Q: The target is peptide methionine sulfoxide reductase MsrB from Gammaproteobacteria, with this sequence: MSKEGWKGPLSAAAEAVTQQGATERPFTGEYLHEDRPGVYHCVVCGQALFMSETKFDAGCGWPSFFEAVSSGAVRYLKDTSHGMIRTEIRCGNCDAHLGHVFDDGPAPTGQRYCLNSVALSFEPLS

The starting minibinder is: RRVIAKEQLDDGTLVFKYDDGTVETYPASEYFSMRKNSLPYAKKEGVRFAKFDKKTKKVLVYDENGNIIDTLTIDEFFDKYMGKEKDKFIGP

Computed backbone of the complex, before any changes:
């Protein structure tokens, strides 16, 4: 049975990413090129995670943000898998896997939150 | 201070306007990253970043000088830069 998300059953890809830590293929994500003003919510629980104002094209094949909506929106974990040291980010409310954050982002934060599109649900302002 | 406006120019330059009236710019070279430590899907030396062109549906791969060194479908990009086992790759 599929896991229930904020707006209905999760897709197989969303479930694999958020519940199993899988990764969507680069350049395939629905929100990679999303430029409308709006809010990116956790696909599982609906918590607001990122605002469109912090989104930028990082040239990496996944949607990227330089700041989360608040300090508690995401939770941070050390990840030593694949012979690398990375910082995993999860939804601060429901612990869904979202992606990773890197220190190679732009000001003002220097951060690049690199997310799987299938872990997000976009709500346009208009 | 807070960002109140953001623009990304055609060359990838980010322009931020802050609530105190200051403006800052960041060239693409400071945040487009294909480095092995932060973008492990790009295993070939000399790759700096990649962008998707919505008009052609192709991935454009750039070297460290900003030259386009490959123009590929998503599948071709994945095969060339992410290895042969598509379900066993390092992601974001």

A: Every structure and every shift in binding discussed here is a computed prediction, with no measurement behind it.

Q: Round 1 is p.Asn37Gln, in a binder loop where Asn37 only grazes target Met84. What happens?

A: It scores level with the starting design, which remains the incumbent. Gln37 still only grazes Met84, so a longer amide probably has little to offer here.

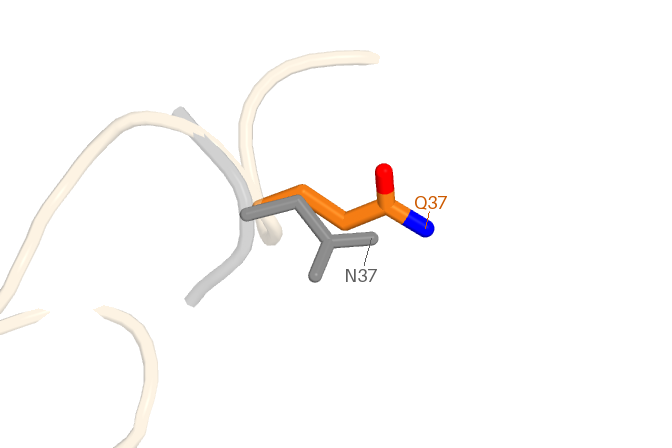
Binder p.Asn37Gln has no target residue near enough to draw; close-ups show old side chains in gray, new ones in orange and target residues in blue. Only one of the repeated predictions is pictured each time, with dashes for its possible hydrogen bonds; a bond that most other predictions lack is treated as absent in the text.

Q: Round 2 is p.Gln8Phe + p.Phe32Leu + p.Phe78Tyr. Strand residue Gln8 hydrogen-bonds to target Asp57's backbone, while helical Phe32 meets target Asp57, Ala58 and Gly59, and helical Phe78 meets target Arg25 and Pro26.

A: The trio is expected to reduce affinity and is dropped. The complex cannot be modelled reliably. Phenylalanine cannot make glutamine's side-chain hydrogen bond, but any of the substitutions could be responsible.

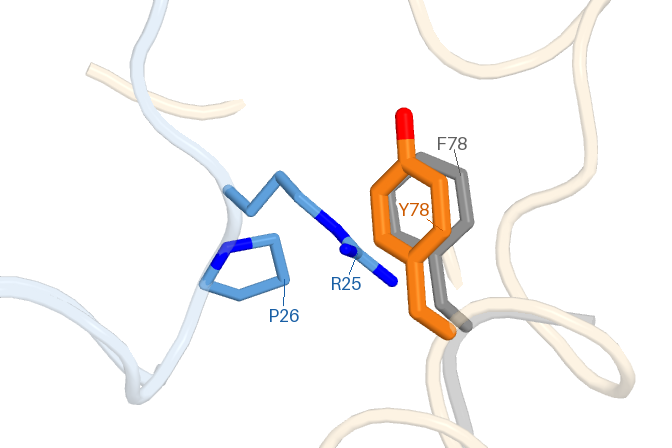
Binder p.Phe78Tyr is shown with target Arg25 and Pro26.

Q: Round 3 is p.Lys54Asn, at a loop position resting against target His33.

A: Predicted affinity hardly moves, so Lys54 stays. Asn54 also reaches His33, suggesting that this contact needs no positive charge.

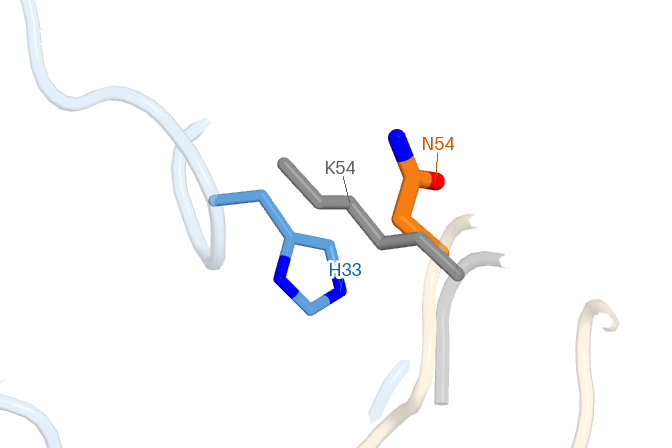
Binder p.Lys54Asn is shown with target His33.

Q: Round 4 is p.Gly12Phe, in the second strand, where glycine has no consistent contact with the target.

A: This is expected to enhance affinity, and the variant becomes the incumbent. Phe12 lies against target Asp57 and Gly59; binder Phe49 also reaches Gly59, while binder Phe32 leaves it. A target glycine leaves its backbone exposed, and a flat ring is probably a good cover for it.

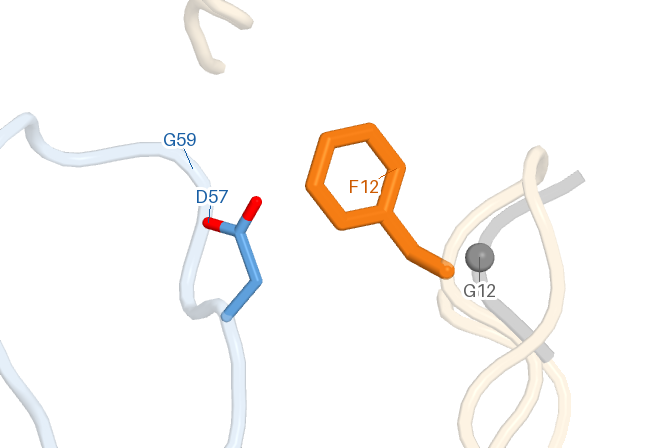
Binder p.Gly12Phe is shown with target Asp57 and Gly59.

Q: Round 5 is p.Met34Lys + p.Phe52Leu + p.Phe89Leu. Helical Met34 touches target Asp104, strand residue Phe52 touches target Phe27 and His33, and loop residue Phe89 spans target Thr23 through Pro26 and Trp62.

A: The set scores above the incumbent and replaces it. Lys34 and Leu52 keep their predecessors' partners, Leu89 retains Thr23 and Arg25, and binder Pro92 gains a backbone-to-backbone hydrogen bond with target His100. A positive charge beside acidic Asp104 may help, but no substitution can be credited separately.

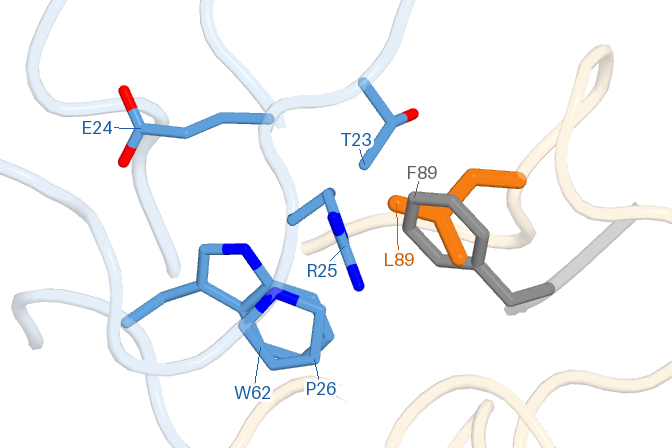
Binder p.Phe89Leu is shown with target Thr23, Glu24, Arg25, Pro26 and Trp62.

Q: Round 6 is p.Pro40Ala. This loop proline leans on target Met84.

A: It scores below the incumbent, so proline stays. Ala40 has no lasting contact, and binder Pro92's backbone-to-backbone bond with target His100 disappears. The proline ring probably offers Met84 a nonpolar surface while stiffening the loop.

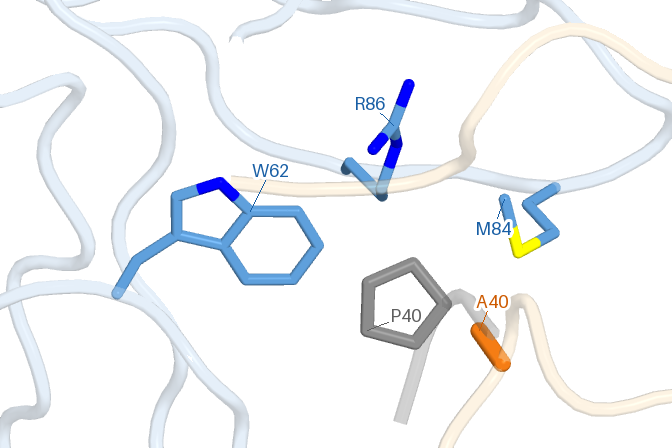
Binder p.Pro40Ala is shown with target Trp62, Met84 and Arg86.

Q: Round 7 is p.Ser38Ile, in the same loop, where serine's backbone hydrogen-bonds to target Arg112.

A: The predictions come out about even, and Ser38 is retained. Ile38 gives up that bond and nestles against target Gly59 and Cys60, perhaps trading a polar contact for nonpolar ones of similar worth.

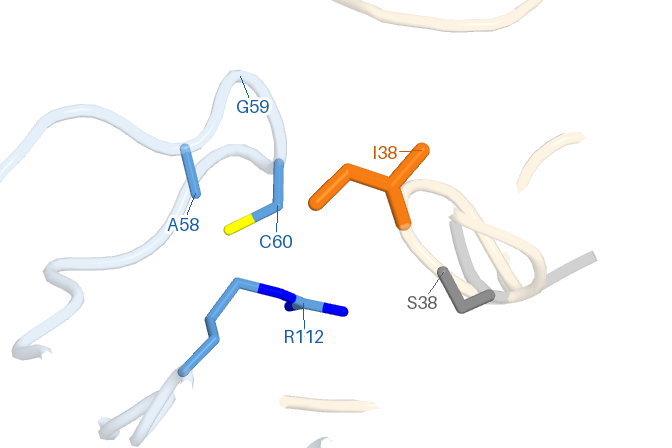
Binder p.Ser38Ile is overlaid near target Ala58, Gly59, Cys60 and Arg112.

Q: Round 8 is p.Lys6Met. From the first strand, Lys6 hydrogen-bonds to the backbone of target Lys55.

A: Methionine is expected to reduce affinity and is not kept. It touches target Phe56 but lacks an amino group to donate the hydrogen bond, and the new contact apparently does not compensate.

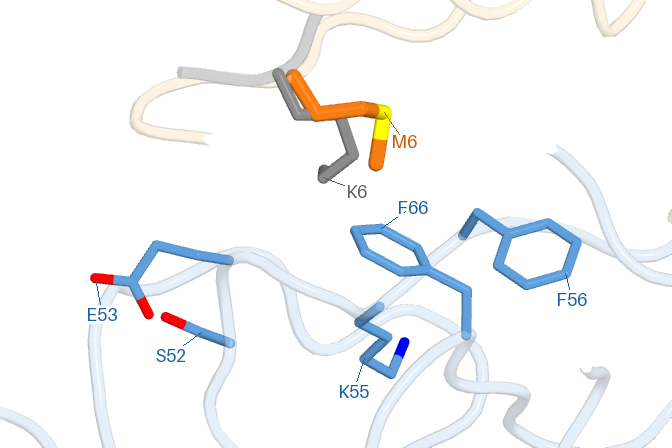
Binder p.Lys6Met is shown with target Glu53, Lys55 and Phe56.

Q: Round 9 is p.Phe16Tyr + p.Tyr26Ile + p.Ala50Val, all in strands. Phe16 meets target Phe66, Ala107 and Pro108, and Tyr26 meets Ala107. Ala50 touches target Phe27 and pairs its backbone with target Gly59.

A: Together they are expected to enhance affinity, making a new incumbent. Tyr16 keeps its neighbours and adds a hydrogen bond to Ala107's backbone, while Ile26 only skims Ala107. Val50 preserves its contacts and also reaches target Cys60. The added hydroxyl and the fuller nonpolar fit are both plausible contributors, though neither is isolated.

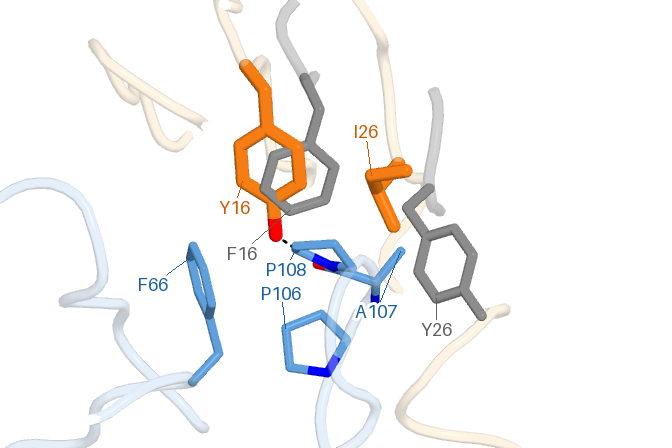
Binder p.Phe16Tyr + p.Tyr26Ile is shown with target Phe66, Pro106, Ala107 and Pro108.

Q: Round 10 is p.Phe12Leu, replacing the strand ring that covers target Asp57 and Gly59.

A: Leucine scores below the incumbent, so Phe12 stays. Leu12 reaches Asp57 but misses Gly59, and binder Lys6 fits less closely against target Glu53 and Lys55. With glycine also ranking below phenylalanine, the ring's breadth seems to matter.

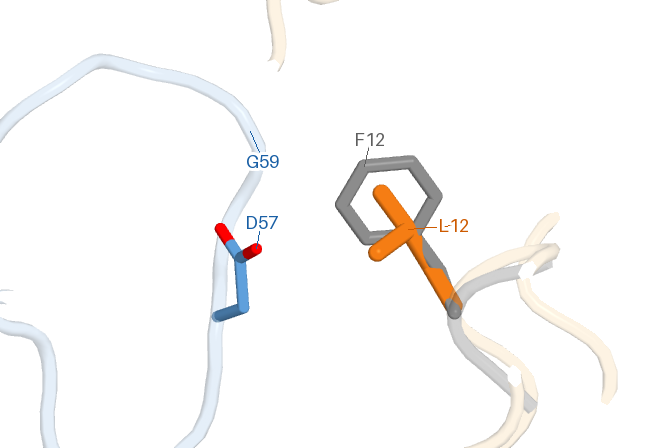
Binder p.Phe12Leu is shown with target Asp57 and Gly59.

Q: Round 11 is p.Lys34Trp. This helical lysine lies along target Asp104 and hydrogen-bonds to target Gly105's backbone.

A: The substitution is expected to reduce affinity and is discarded. Trp34 finds no stable partner. Methionine and lysine both reach Asp104, so a slender, flexible chain probably suits this spot, with lysine adding a donor and a favorable charge.

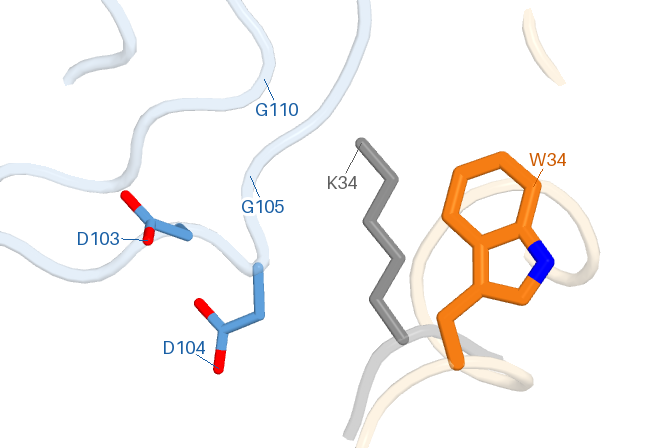
Binder p.Lys34Trp is shown with target Asp103, Asp104 and Gly105.

Q: Round 12 is p.Asp75Ala, in the second helix, where aspartate forms a salt bridge with target Arg25.

A: It scores above the incumbent and takes its place. Ala75 makes no regular target contact, but binder Tyr41 gains target Pro26, and binder Leu52 gains target Leu32 and a backbone hydrogen bond to His33. Exposed salt bridges often contribute little, and alanine favors helices, so the binder may settle better. The local contacts alone do not explain the result.

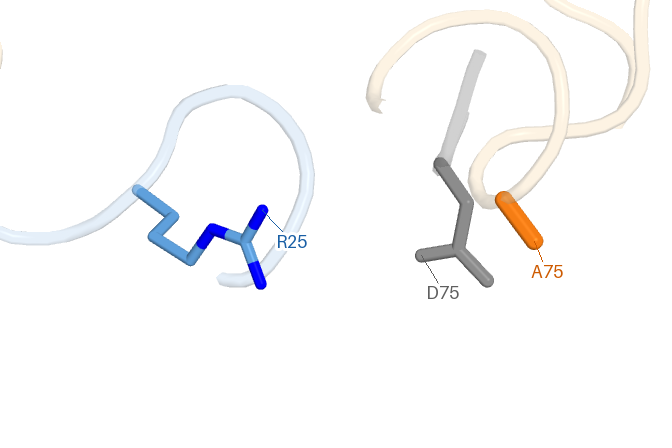
Binder p.Asp75Ala is shown with target Arg25.

Q: Round 13 is p.Arg35Gly + p.Tyr41Phe + p.Val50Ala. Loop residue Arg35 bonds to target Ala58's backbone and forms a salt bridge with target Asp104, though it lies near positive target Arg112. Loop residue Tyr41 touches target Pro26 and Trp62 and hydrogen-bonds to Cys60's backbone. Strand residue Val50 meets target Phe27, Gly59 and Cys60.

A: The variant scores far below the incumbent and is dropped, with no trustworthy bound structure. Earlier designs tolerate Ala50, so suspicion falls on the lost arginine and tyrosine hydroxyl, without proof against either.

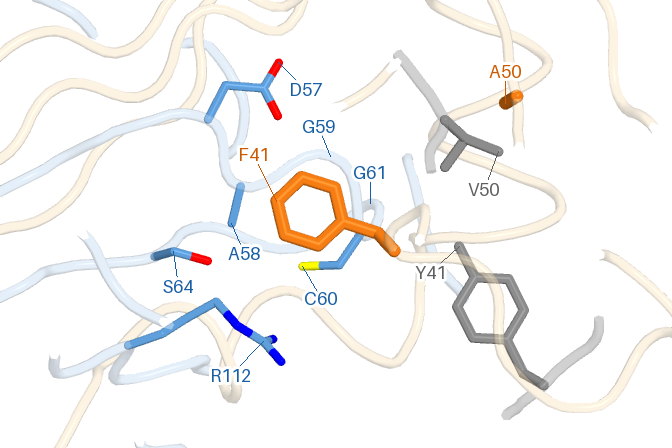
Binder p.Tyr41Phe + p.Val50Ala is overlaid on the earlier complex near target Gly59, Cys60 and Gly61.

Q: Round 14 is p.Phe78Leu. This ring in the second helix covers target Arg25, Pro26 and Thr28.

A: Predicted affinity falls, and Phe78 remains. Leu78 keeps Arg25 and Pro26 but misses Thr28, while binder Tyr31 and Leu52 lose target Phe56 and Leu32, respectively. Leucine is probably too small to span this patch.

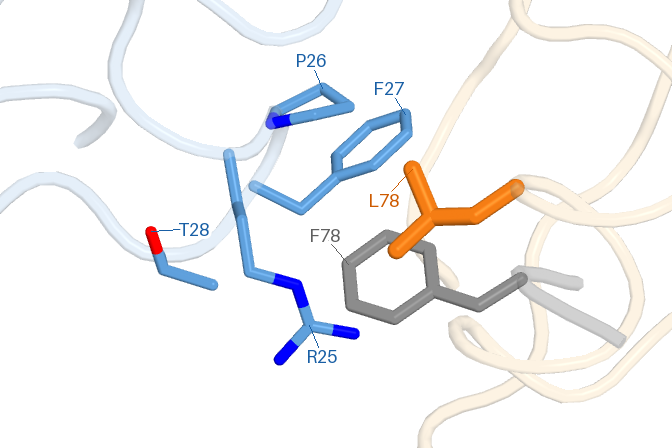
Binder p.Phe78Leu is shown with target Arg25, Pro26, Phe27 and Thr28.

Q: Round 15 is p.Ile74Val, in the same helix, against target Phe27.

A: It scores on a par with the incumbent, which keeps Ile74. Valine still touches Phe27, so isoleucine's extra carbon appears dispensable.

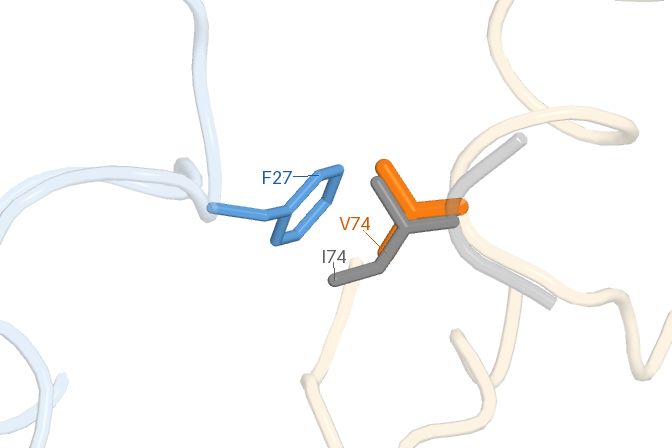
Binder p.Ile74Val is shown with target Phe27.

Q: Round 16 is p.Phe32Leu alone. In the first helix, Phe32 now rests on target Ala58.

A: This is expected to reduce affinity, so it is set aside. Leu32 scarcely reaches Ala58, suggesting that phenylalanine fills the gap better. The same substitution may have contributed to round 2's decline.

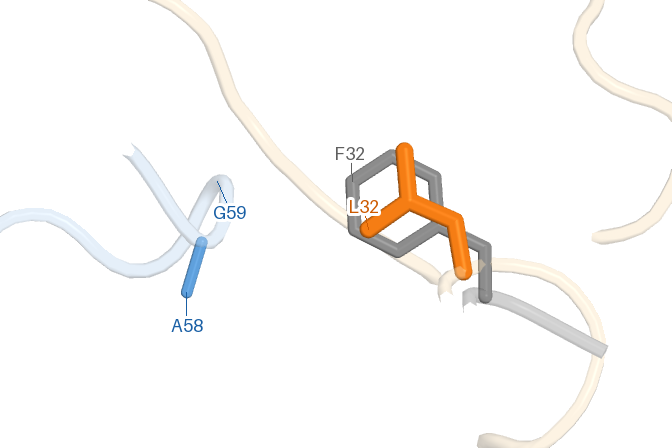
Binder p.Phe32Leu is shown with target Ala58 and Gly59.

Q: Round 17 is p.Tyr18Ile + p.Phe32Trp + p.Lys34Tyr. Strand residue Tyr18 brushes target Pro108; in the helix, Phe32 meets target Ala58, and Lys34 engages target Asp104 and Gly105.

A: The combination is expected to reduce affinity sharply and is dropped. Its placement on the target is too uncertain to read contacts from. An aromatic replacing Lys34 echoes round 11, but the other substitutions may share the blame.

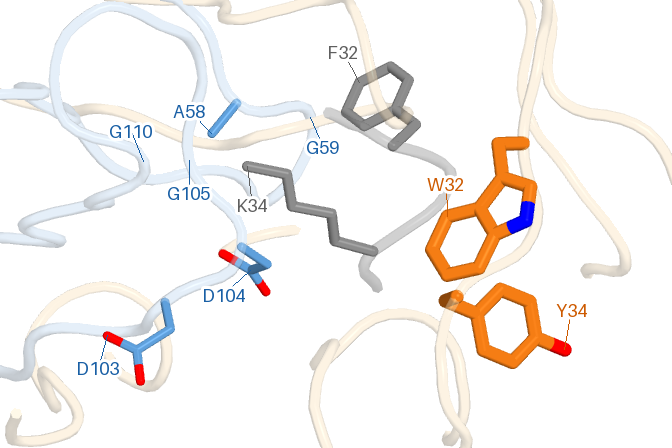
Binder p.Lys34Tyr + p.Phe32Trp is overlaid on the earlier complex near target Ala58, Gly59, Asp104 and Gly105.

Q: Round 18 is p.Phe32Trp + p.Arg35Lys + p.Ile74Leu. Helical Phe32 and Ile74 touch target Ala58 and Phe27, respectively, while loop residue Arg35 links Ala58's backbone with target Asp104.

A: It scores below the incumbent and is not adopted. Trp32 adds target Gly59, and Leu74 keeps Phe27. Lys35 retains the Ala58 bond but touches Asp104 without a salt bridge, and binder Val50, Leu52 and Val59 each lose a contact. Arginine's broader charged group may link both sites better, though this round cannot single it out.

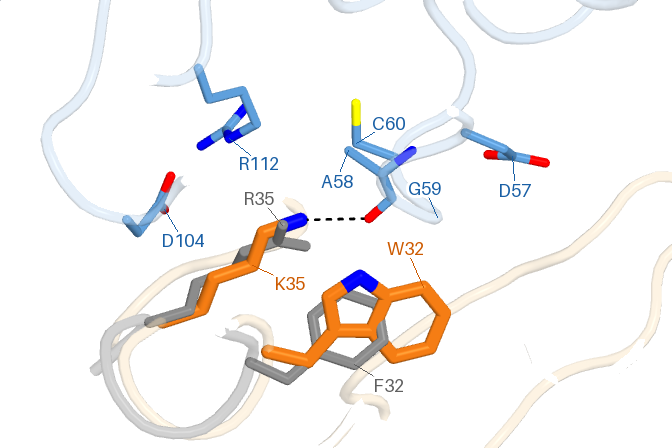
Binder p.Arg35Lys + p.Phe32Trp is shown with target Ala58, Gly59, Asp104 and Arg112.

Q: Round 19 is p.Phe12His + p.Val50Tyr + p.Leu52Asp, all in strands. Phe12 covers target Asp57 and Gly59, Val50 meets target Phe27, Gly59 and Cys60, and Leu52 meets target Phe27, Leu32 and His33.

A: This scores far below the incumbent and is discarded, yielding no dependable complex. Tyrosine may crowd valine's space, aspartate puts charge against nonpolar residues, and histidine is more polar than phenylalanine. Their effects cannot be separated.

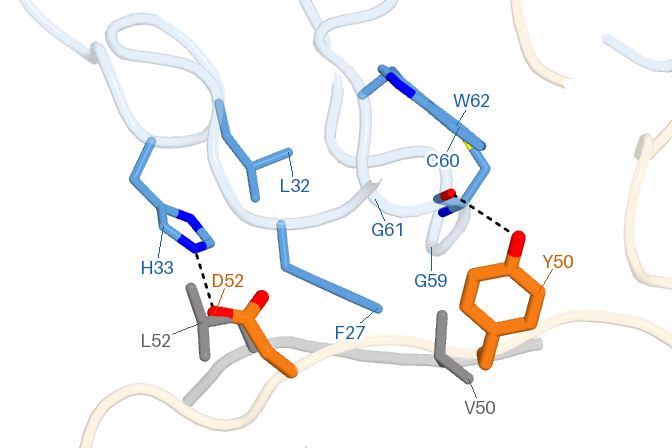
Binder p.Leu52Asp + p.Val50Tyr is shown with target Phe27, Leu32, His33, Gly59 and Cys60.

Q: Which design is best overall?

A: The incumbent from round 12, which scores far above the start and has a confidently predicted interface. It carries p.Gly12Phe + p.Phe16Tyr + p.Tyr26Ile + p.Met34Lys + p.Ala50Val + p.Phe52Leu + p.Asp75Ala + p.Phe89Leu.

Its sequence is: RRVIAKEQLDDFTLVYKYDDGTVETIPASEYFSKRKNSLPYAKKEGVRFVKLDKKTKKVLVYDENGNIIDTLTIAEFFDKYMGKEKDKLIGP

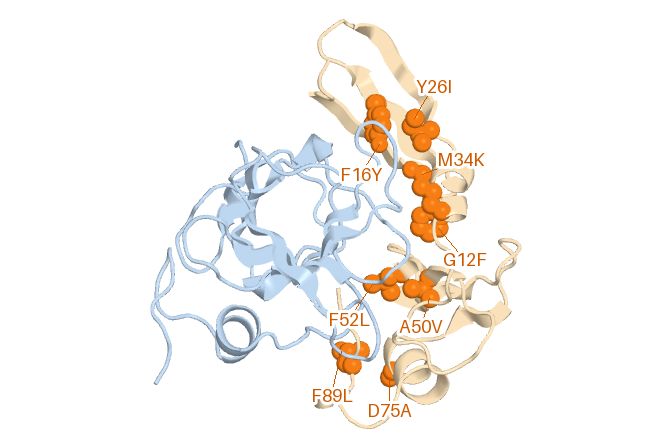
The final complex shows the target in pale blue, the binder in pale orange and side chains differing from the start as orange spheres.

Q: What does this target want from a binder?

A: The predictions favor nonpolar residues around target Phe27, supplied by binder Val50, Leu52, Val59, Ile74 and Phe77. They prefer phenylalanine to leucine at binder positions 12 and 32, over target Asp57 to Gly59, and at 78, over target Arg25, Pro26 and Thr28. Binder Pro40 suits target Met84, and the binder's tail, Leu89 to Pro92, reaches target Thr23, Trp62 and His100.

They also favor hydrogen bonds to exposed target backbone, as made by binder Lys6, Gln8, Tyr16, Lys34, Arg35 and Tyr41, with the positive charges at 34 and 35 beside target Asp104. Only Lys6 and Lys34 in that group are tested singly.

The predictions argue against removing those donors, shrinking the three phenylalanines or putting a bulky aromatic at binder position 34, and more tentatively against bulk at 50 or charge at 52. Binder positions 37, 38, 54 and 74 tolerate the substitutions tried singly, and at 75 alanine is favored over keeping the salt bridge to target Arg25.